User: Which surface of the phage gp6-like head-tail connector protein from Alphaproteobacteria does this 88-residue minibinder cover?

Target: MPALISLETAKRHLLIDYDDRDEDIQAKAEEATDIVVDYLKRPDHGWTFETVPGRVRAAILLTLGVIYEDREGQVDPLSDAVRSLLHRMRDPALA

Starting binder: SSDSDERFLKDILEIIKEFLEAIQELDDEGARKAVLKDAARMILRAMEYFKDNGLTDLKKEFAESDDVKDVLAMADDADDDDDDAKSS

Folding the sequences together gives this model.
């Protein structure tokens, strides 16, 4: 699914200022977005870079960091921190 | 021209605000510590970015934000230390 964090925001969060890994970083930003949105059970969220809730954006960035550091794919990308950030958004029904 | 750096500052400050709100609303101490740890890590990475790119004004604005100060104070809380004056 399309990323909800920009490539520049992703690169700055990861402290990467070179372009050689842009395709990989973009793919991981899309993966992180997909993971978070699936956790929230909102595949049709309708958000954009500018309308995405700040808490969701924070969760995506944290998830991106986990995915990026776990080059072997061995860690659950949905961290305790992310679960904590999103807890209230999962439990309340969408009104 | 420098809009992307100002947007990054604004963006990261919004994220830090969301971390603080989550920390204040969570009852589980382990969950609060996990969110706090990641927030502090994000602050330090942002500070390093501003420093490394010579963005002194943005770094100052970021570091002086109440939300950034609150996170760093919480993360640096190692008990009831009154004043840690161990600078040389």
């Amino acid at each position: 699914m399309p990323a909800l964090i920009s490539l520049e925001t992703a690169k700055r969060h990861l402290l990467i200022d070179y372009d050689d890994r842009d395709e990989d970083i973009q793919a991981k930003a899309e993966e992180a977005t997909d993971i978070v949105v699936d956790y929230l059970k909102r595949p049709d969220h309708g958000w954009t870079f500018e309308t995405v809730p700040g808490r969701v954006r924070a969760a995506i960035l944290l998830t991106l960091g986990v995915i990026y550091e776990d080059r072997e794919g061995q860690v659950d990308p949905l961290s305790d921190a992310v679960r904590s950030l999103l807890h209230r958004m999962r439990d309340p029904a969408l009104a | 021209s420098s809009d992307s750096d100002e947007r990054f500052l604004k963006d990261i400050l919004e994220i830090i605000k969301e971390f603080l709100e989550a920390i204040q609303e969570l009852d589980d101490e382990g969950a609060r510590k996990a969110v706090l740890k990641d927030a502090a890590r994000m602050i330090l990475r942002a500070m390093e970015y501003f420093k490394d790119n010579g963005l002194t004004d943005l770094k100052k604005e970021f570091a002086e934000s109440d939300d950034v100060k609150d996170v760093l104070a919480m993360a640096d809380d190692a008990d009831d230390d009154d004043d840690d004056a161990k600078s040389s």

Model: The modelled site is mostly helical. It includes hydrophobic target residues L15, A58, L61, L62, A81 and L85, and charged ones such as R12, D17, R55 and R88. All structures and effects on binding here come from computation, not experiment.

Residues are the binder's unless assigned to the target, and the template is the best design so far. The starting binder cannot be placed reliably, so its contacts are unknown.

User: Tell me whether E18D/V35A, shortening side chains in helices 1 and 2, improves predicted affinity.

Model: No, predicted affinity drops. Both replacements have less surface to bury, but the mutant's placement is too uncertain to confirm a cause.

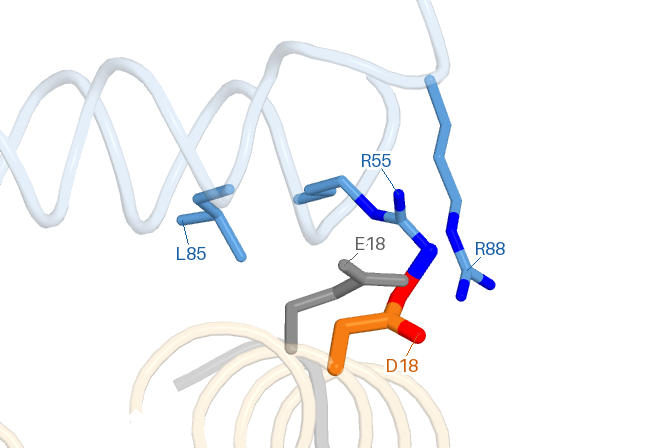
E18D near target R55, L85 and R88 (blue), with the old side chain (gray) overlaid on the pose of the new (orange). The close-ups each come from a single predicted structure, whose polar contacts are dashed; the discussion ignores those that don't recur across predictions.

User: Is binding diminished in D11Y/E18W, which makes two helix 1 acids aromatic?

Model: Yes, predicted binding is diminished. The added rings bring no dependable docking.

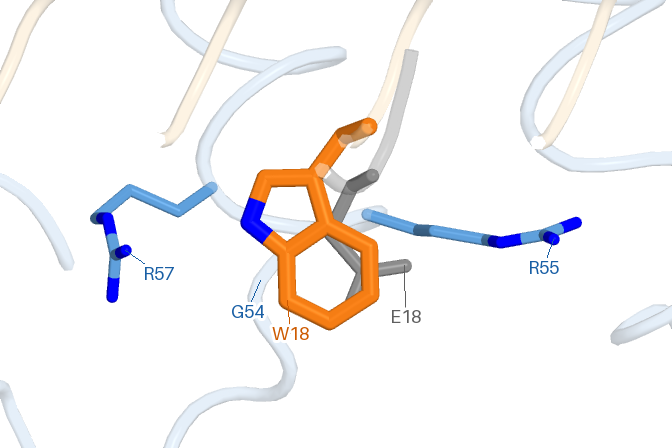
E18W near target G54, R55 and R57.

User: Would E18V/E25Q, removing two charges from helix 1, bind less well than the template?

Model: No, it is expected to bind about as well, still without a settled position. The template stays.

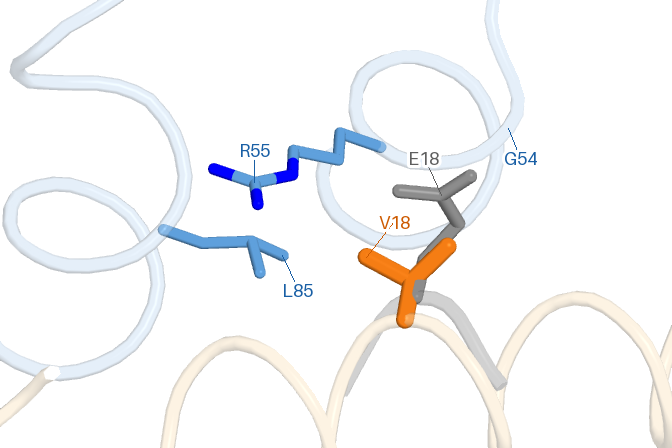
E18V beside target G54, R55 and L85.

User: Would E25L/D38F, turning an acid hydrophobic in each of helices 1 and 2, help or hurt?

Model: Hurt, by prediction. No trustworthy contacts show which mutation is responsible.

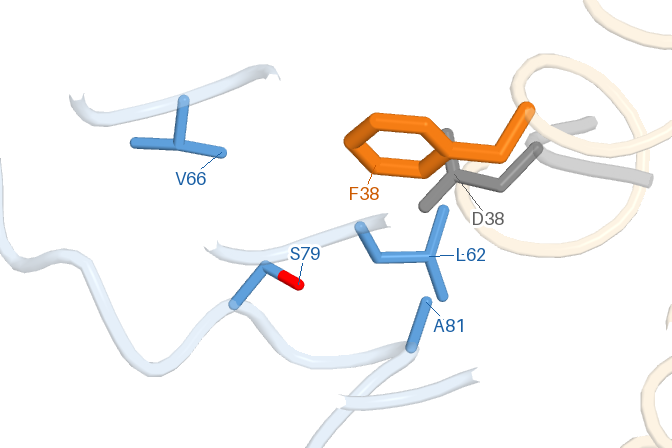
D38F with target L62, V66, S79 and A81.

User: Does E25Q/R41A/R45K, which replaces a helix 1 acid and two helix 2 arginines, bind less well than the template?

Model: Yes, less well in the model. E25Q is tolerated alongside E18V, so suspicion falls on the arginine replacements, though without structural support.

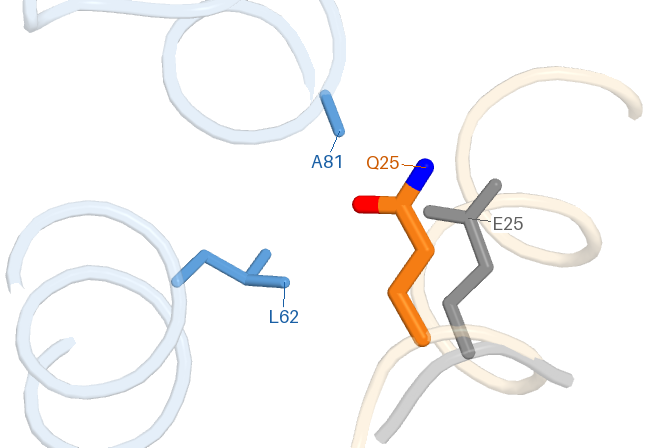
E25Q near target L62 and A81, with the old binder overlaid on the new pose.

User: Tell me whether D11N/R45Y, removing opposite charges from helices 1 and 2, improves affinity.

Model: No, computed affinity drops, and the binder's position remains unresolved.

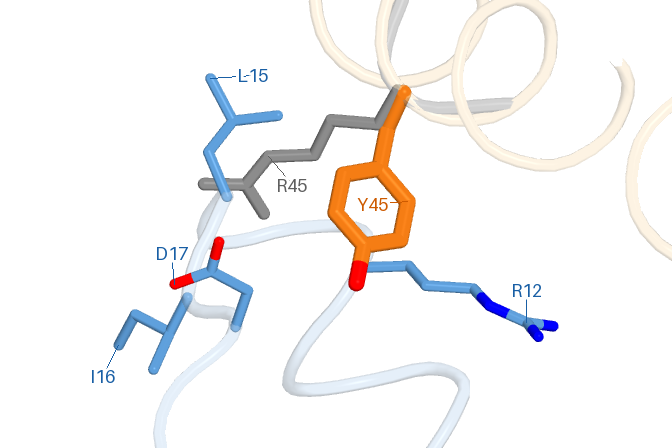
R45Y near target R12, L15, I16 and D17, with the old binder superimposed.

User: Is binding diminished in D5A/E25D, which removes one helix 1 acid and shortens another?

Model: No, predicted binding is essentially undiminished. Docking is still uncertain, and neither mutation is kept.

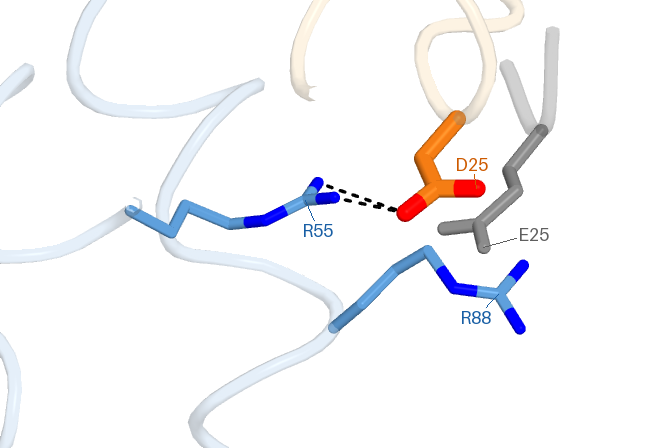
E25D beside target R55 and R88.

User: Would S4Y/D11Q/R45Y, which puts a tyrosine in each of helices 1 and 2, bind less well than the template?

Model: Yes, less well as modelled. R45Y recurs, but with other mutations present it cannot take the blame alone.

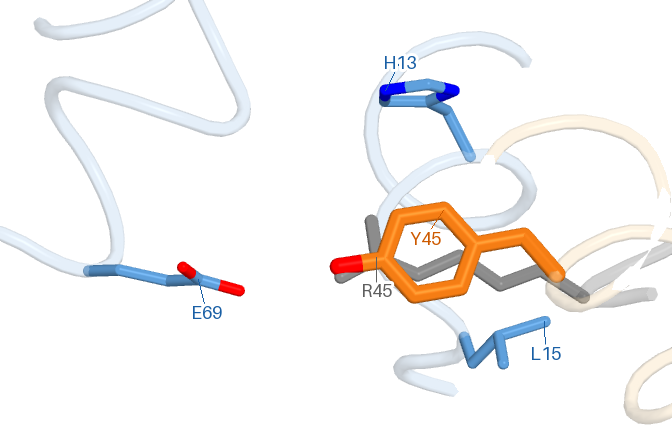
R45Y with target H13, L15 and E69.

User: Would D5E/F8H/E25R, all in helix 1, help or hurt?

Model: It is predicted to hurt. The ring at 8 becomes more polar and the charge at 25 reverses. Either might matter, but there is no reliable structure to decide between them.

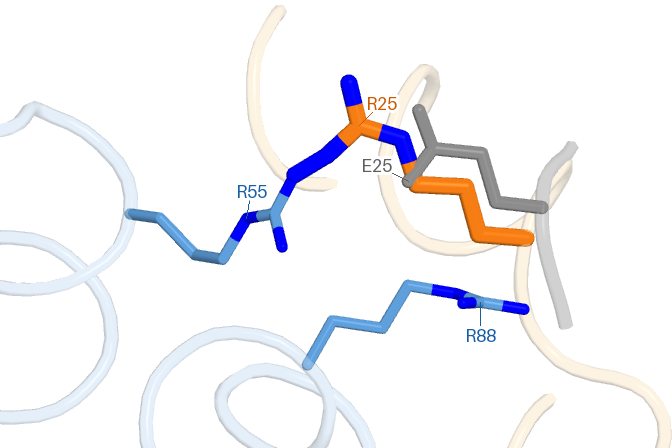
E25R near target R55 and R88.

User: Does L26I/A34I/R45V, placing beta-branched side chains in a loop and helix 2, bind less well than the template?

Model: Yes, less well by computation. Such side chains generally favor helices less than alanine or arginine do, although no dependable contacts explain this result.

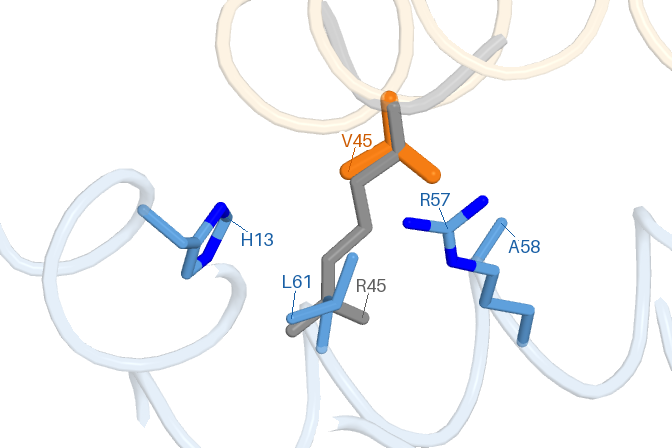
R45V near target H13, R57, A58 and L61, with the old binder overlaid.

User: Tell me whether F19R/R45K/E48A, which swaps a helix 1 ring for a charge and alters two charged helix 2 residues, improves affinity.

Model: No, predicted affinity drops, again with uncertain placement. Every mutant replacing R45 so far fares worse, but none changes it alone. The starting binder is still the template.

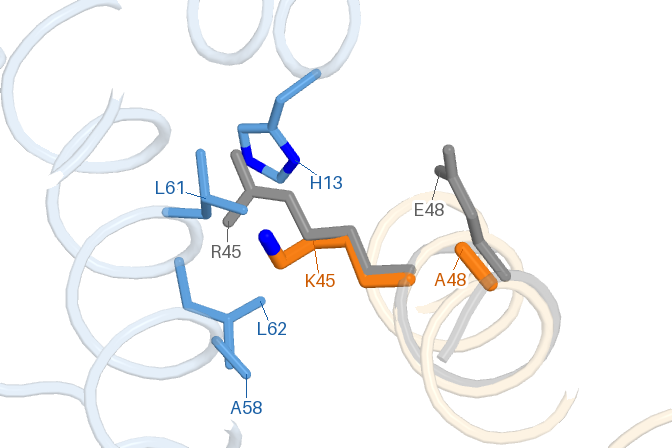
R45K and E48A with target H13, A58, L61 and L62, the old binder superimposed.

User: Is binding diminished in I15N/M42Q, which turns a hydrophobic residue into an amide in each of helices 1 and 2?

Model: No, predicted binding is enhanced, and this mutant becomes the template. The binder now takes a definite position, with N15 against target A58 and Q42 against target H13. Amides can both donate and accept hydrogen bonds, so they may favor one orientation more than greasy side chains do. The two mutations' shares cannot be separated.

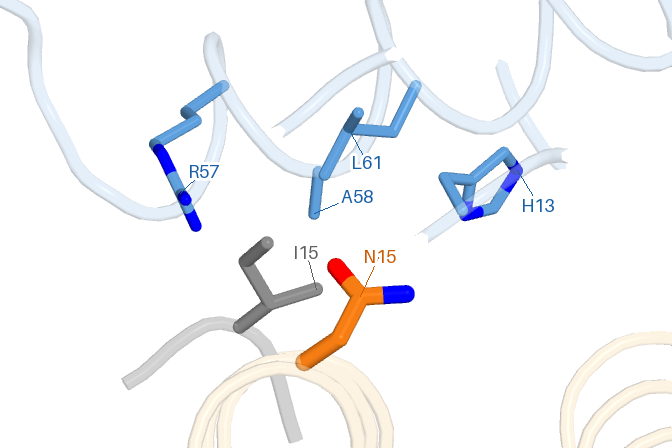
I15N among target H13, R57, A58 and L61.

User: In helix 1, R7 grazes target R12, and I12 has no consistent target contact. Would R7K/I12V bind less well than the new template?

Model: Yes, it is expected to bind less well, and the defined docking is lost. Such sparse contacts do not explain why two conservative changes cause a loss.

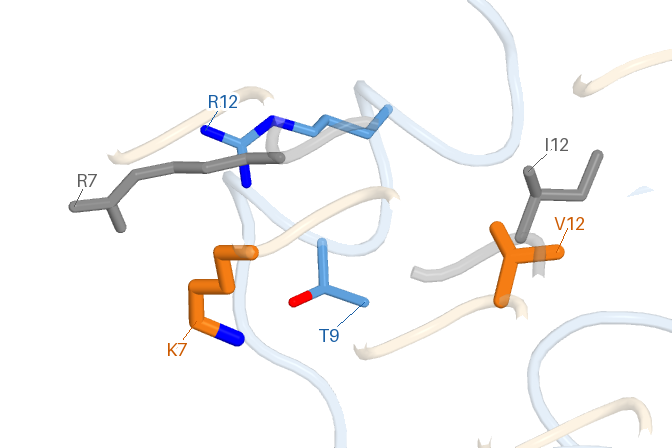
R7K and I12V near target T9 and R12.

User: F19 in helix 1 rests on target A58, L62 and L85, while A31 in helix 2 just reaches target S84. Would F19I/A31E help or hurt?

Model: Help, by a large predicted margin, and both mutations enter the template. I19 only brushes target H13, A58 and L62, whereas E31 lies against target S84 and H87 and hydrogen-bonds to the histidine.

The binder also shifts. F8 gains contact with target I16 and D17, and D11 with target R12. N15 leaves target A58, and E18 loses target G54 and its salt bridge to target R55. The smaller side chain at 19 may let the helices resettle while E31 supplies a polar anchor, but neither is tested alone.

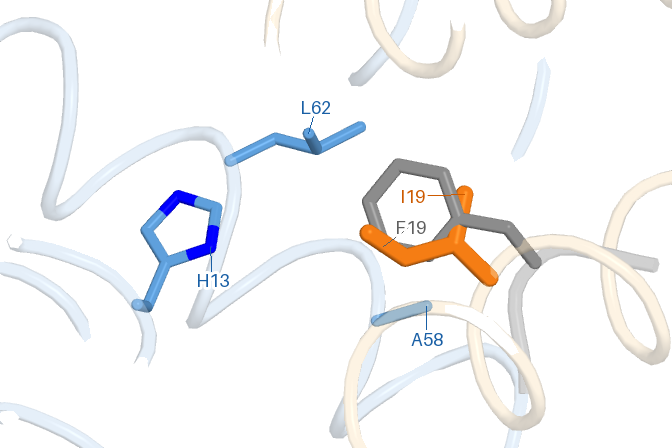
F19I beside target H13, A58 and L62, with the old binder overlaid on the new pose.

User: In helix 2, A34 touches target D80, and Y49 lies on target L15 while hydrogen-bonding to target D17. Does A34T/Y49F bind less well than the template?

Model: Yes, less well in the prediction. T34 touches target D80 and A81. F49 keeps target L15 but has no hydroxyl for the hydrogen bond. Elsewhere, D38 leaves target L62, and Q42 loses its hydrogen bond to the backbone of target H13. The missing hydroxyl could be the cost, or the bulkier threonine could be nudging helix 2 out of place.

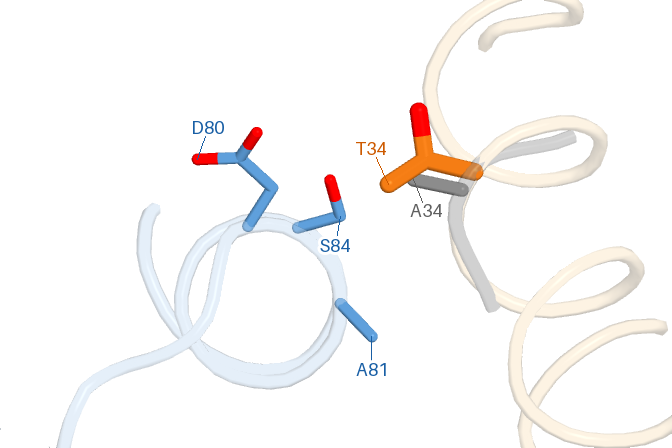
A34T next to target D80, A81 and S84.

User: Along helix 1, F8 contacts target R12, L15, I16 and D17, E18 leans on and ion-pairs with target R57, and E25 ion-pairs with target R55. Tell me whether F8Y/E18W/E25Y improves affinity.

Model: No, computed affinity drops sharply. Y8 retains only target R12, W18 spreads over target G54, R55, A58 and L85, and Y25 skims target S84 and R88. Both salt bridges disappear and the binder moves. A22 gains target L85, but D11 loses target R12, I12 loses target L15, and N15 loses its hydrogen bond to the backbone of target T9. The larger rings plausibly lever helix 1 out of its seat.

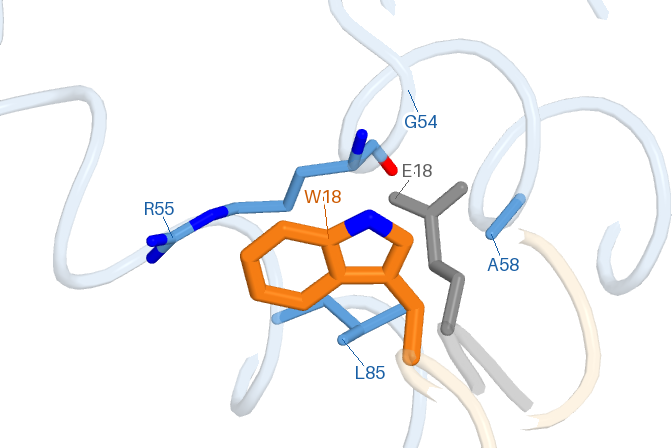
E18W against target G54, R55, A58 and L85, with the old binder superimposed.

User: In the template, I12 sits on target L15, and E18 has that salt bridge to target R57. Is binding diminished in I12V/E18V?

Model: No, modelled binding is enhanced, making this the template. V12 touches target R12 and L15, and V18 nestles against target R57 and A58 without the salt bridge. E25 and L26 now press on target R55 and A46 on target L15, though F8 loses target I16.

Compact hydrophobic side chains may allow a closer fit. Each mutation appears earlier without a gain, I12V with R7K and E18V with E25Q, so their value probably depends on the surrounding sequence.

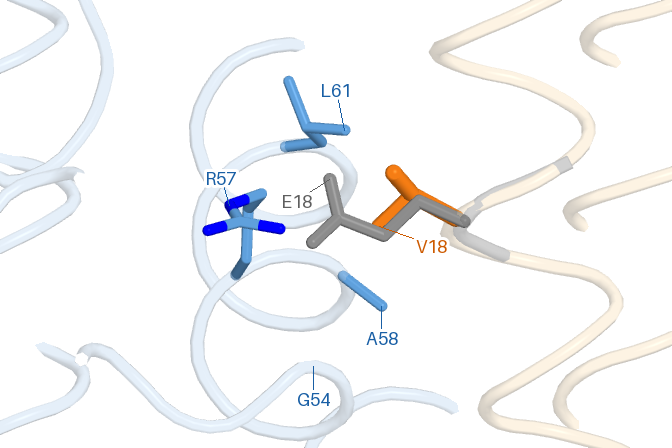
E18V among target G54, R57, A58 and L61.

User: E25 now both rests on and ion-pairs with target R55, and V35 in helix 2 meets target A81 and L85. Would E25I/V35S bind less well than the template?

Model: Yes, far less well by prediction, and the mutant can no longer be placed reliably. Isoleucine cannot form the salt bridge, and serine is a poor match for a hydrophobic patch. Either loss could account for the result.

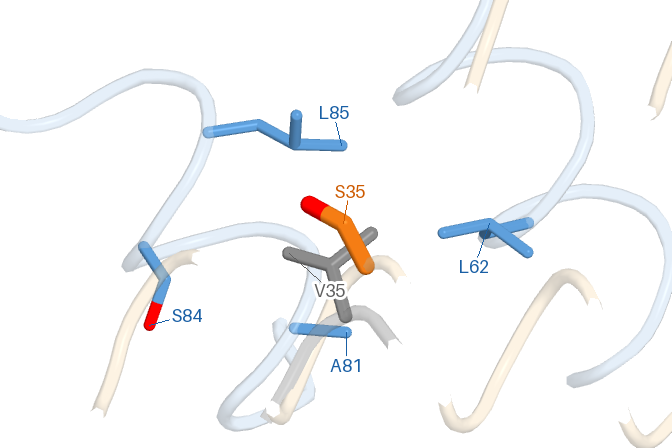
V35S near target L62, A81, S84 and L85, with the mutant overlaid on the template's pose.

User: In helix 1, D11 contacts target R12 and forms a salt bridge with it, and A22 touches target R55. N53 in helix 2 has no lasting target contact. Would D11G/A22E/N53K help or hurt?

Model: Help, according to the model, and all three are carried forward. G11 hardly reaches target R12. E22 lies along target G54, R55 and A58, engaging that arginine through both a salt bridge and a hydrogen bond to its backbone. K53 ion-pairs with target D17.

Elsewhere, F8 regains target I16, I19 settles on target L62, and D27 pairs with target R88, while E25 and L26 release target R55. The new charge pairs seem to outweigh those lost, with E22 taking over from E25, but the glycine need not be beneficial itself.

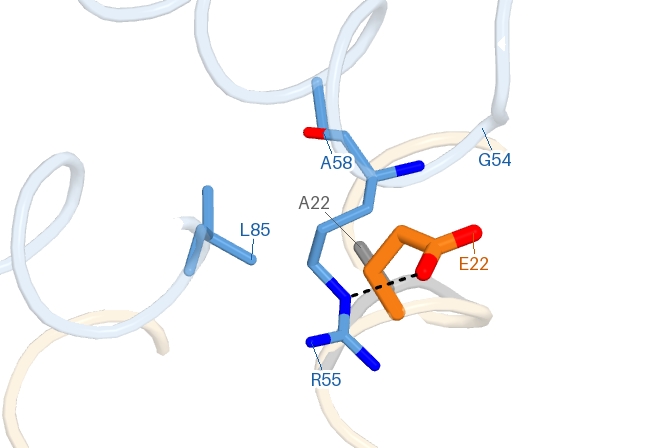
A22E with target G54, R55, A58 and L85.

User: Which design is best overall?

Model: That last mutant, which carries D11G/I12V/I15N/E18V/F19I/A22E/A31E/M42Q/N53K relative to the start. It is predicted to bind far better than the starting binder, through a confidently modelled interface.

Final binder: SSDSDERFLKGVLENIKVILEEIQELDDEGERKAVLKDAARQILRAMEYFKDKGLTDLKKEFAESDDVKDVLAMADDADDDDDDAKSS

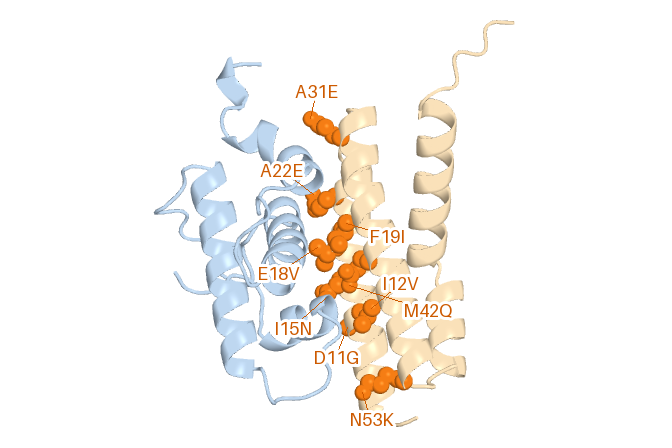
The whole final complex, with the target pale blue, the binder pale orange and side chains that differ from the start as orange spheres.

User: What does this target want from a binder?

Model: The predictions favor two helices with compact hydrophobic side chains at the centre: V18 on target R57 and A58, I19 on target L62, and V35 on target A81 and L85. A34 and D38 add neighboring contacts. Aromatic rings suit the loop around target L15, which F8 and Y49 cover together with V12 and A46.

They also favor amides at 15 and 42, hydrogen-bonded to the backbone of target T9 and H13, and complementary charges around the edge. E22 faces target R55, D27 and E31 face target R88, and K53 joins the Y49 hydroxyl at target D17. E31 also hydrogen-bonds to target H87.

The predictions argue against loading helix 1 with larger rings, making position 35 polar while removing the acid that meets target R55, and enlarging 34 while dropping the hydroxyl at 49. Every mutant combines changes, so these preferences are firmer for the combinations than for any single residue.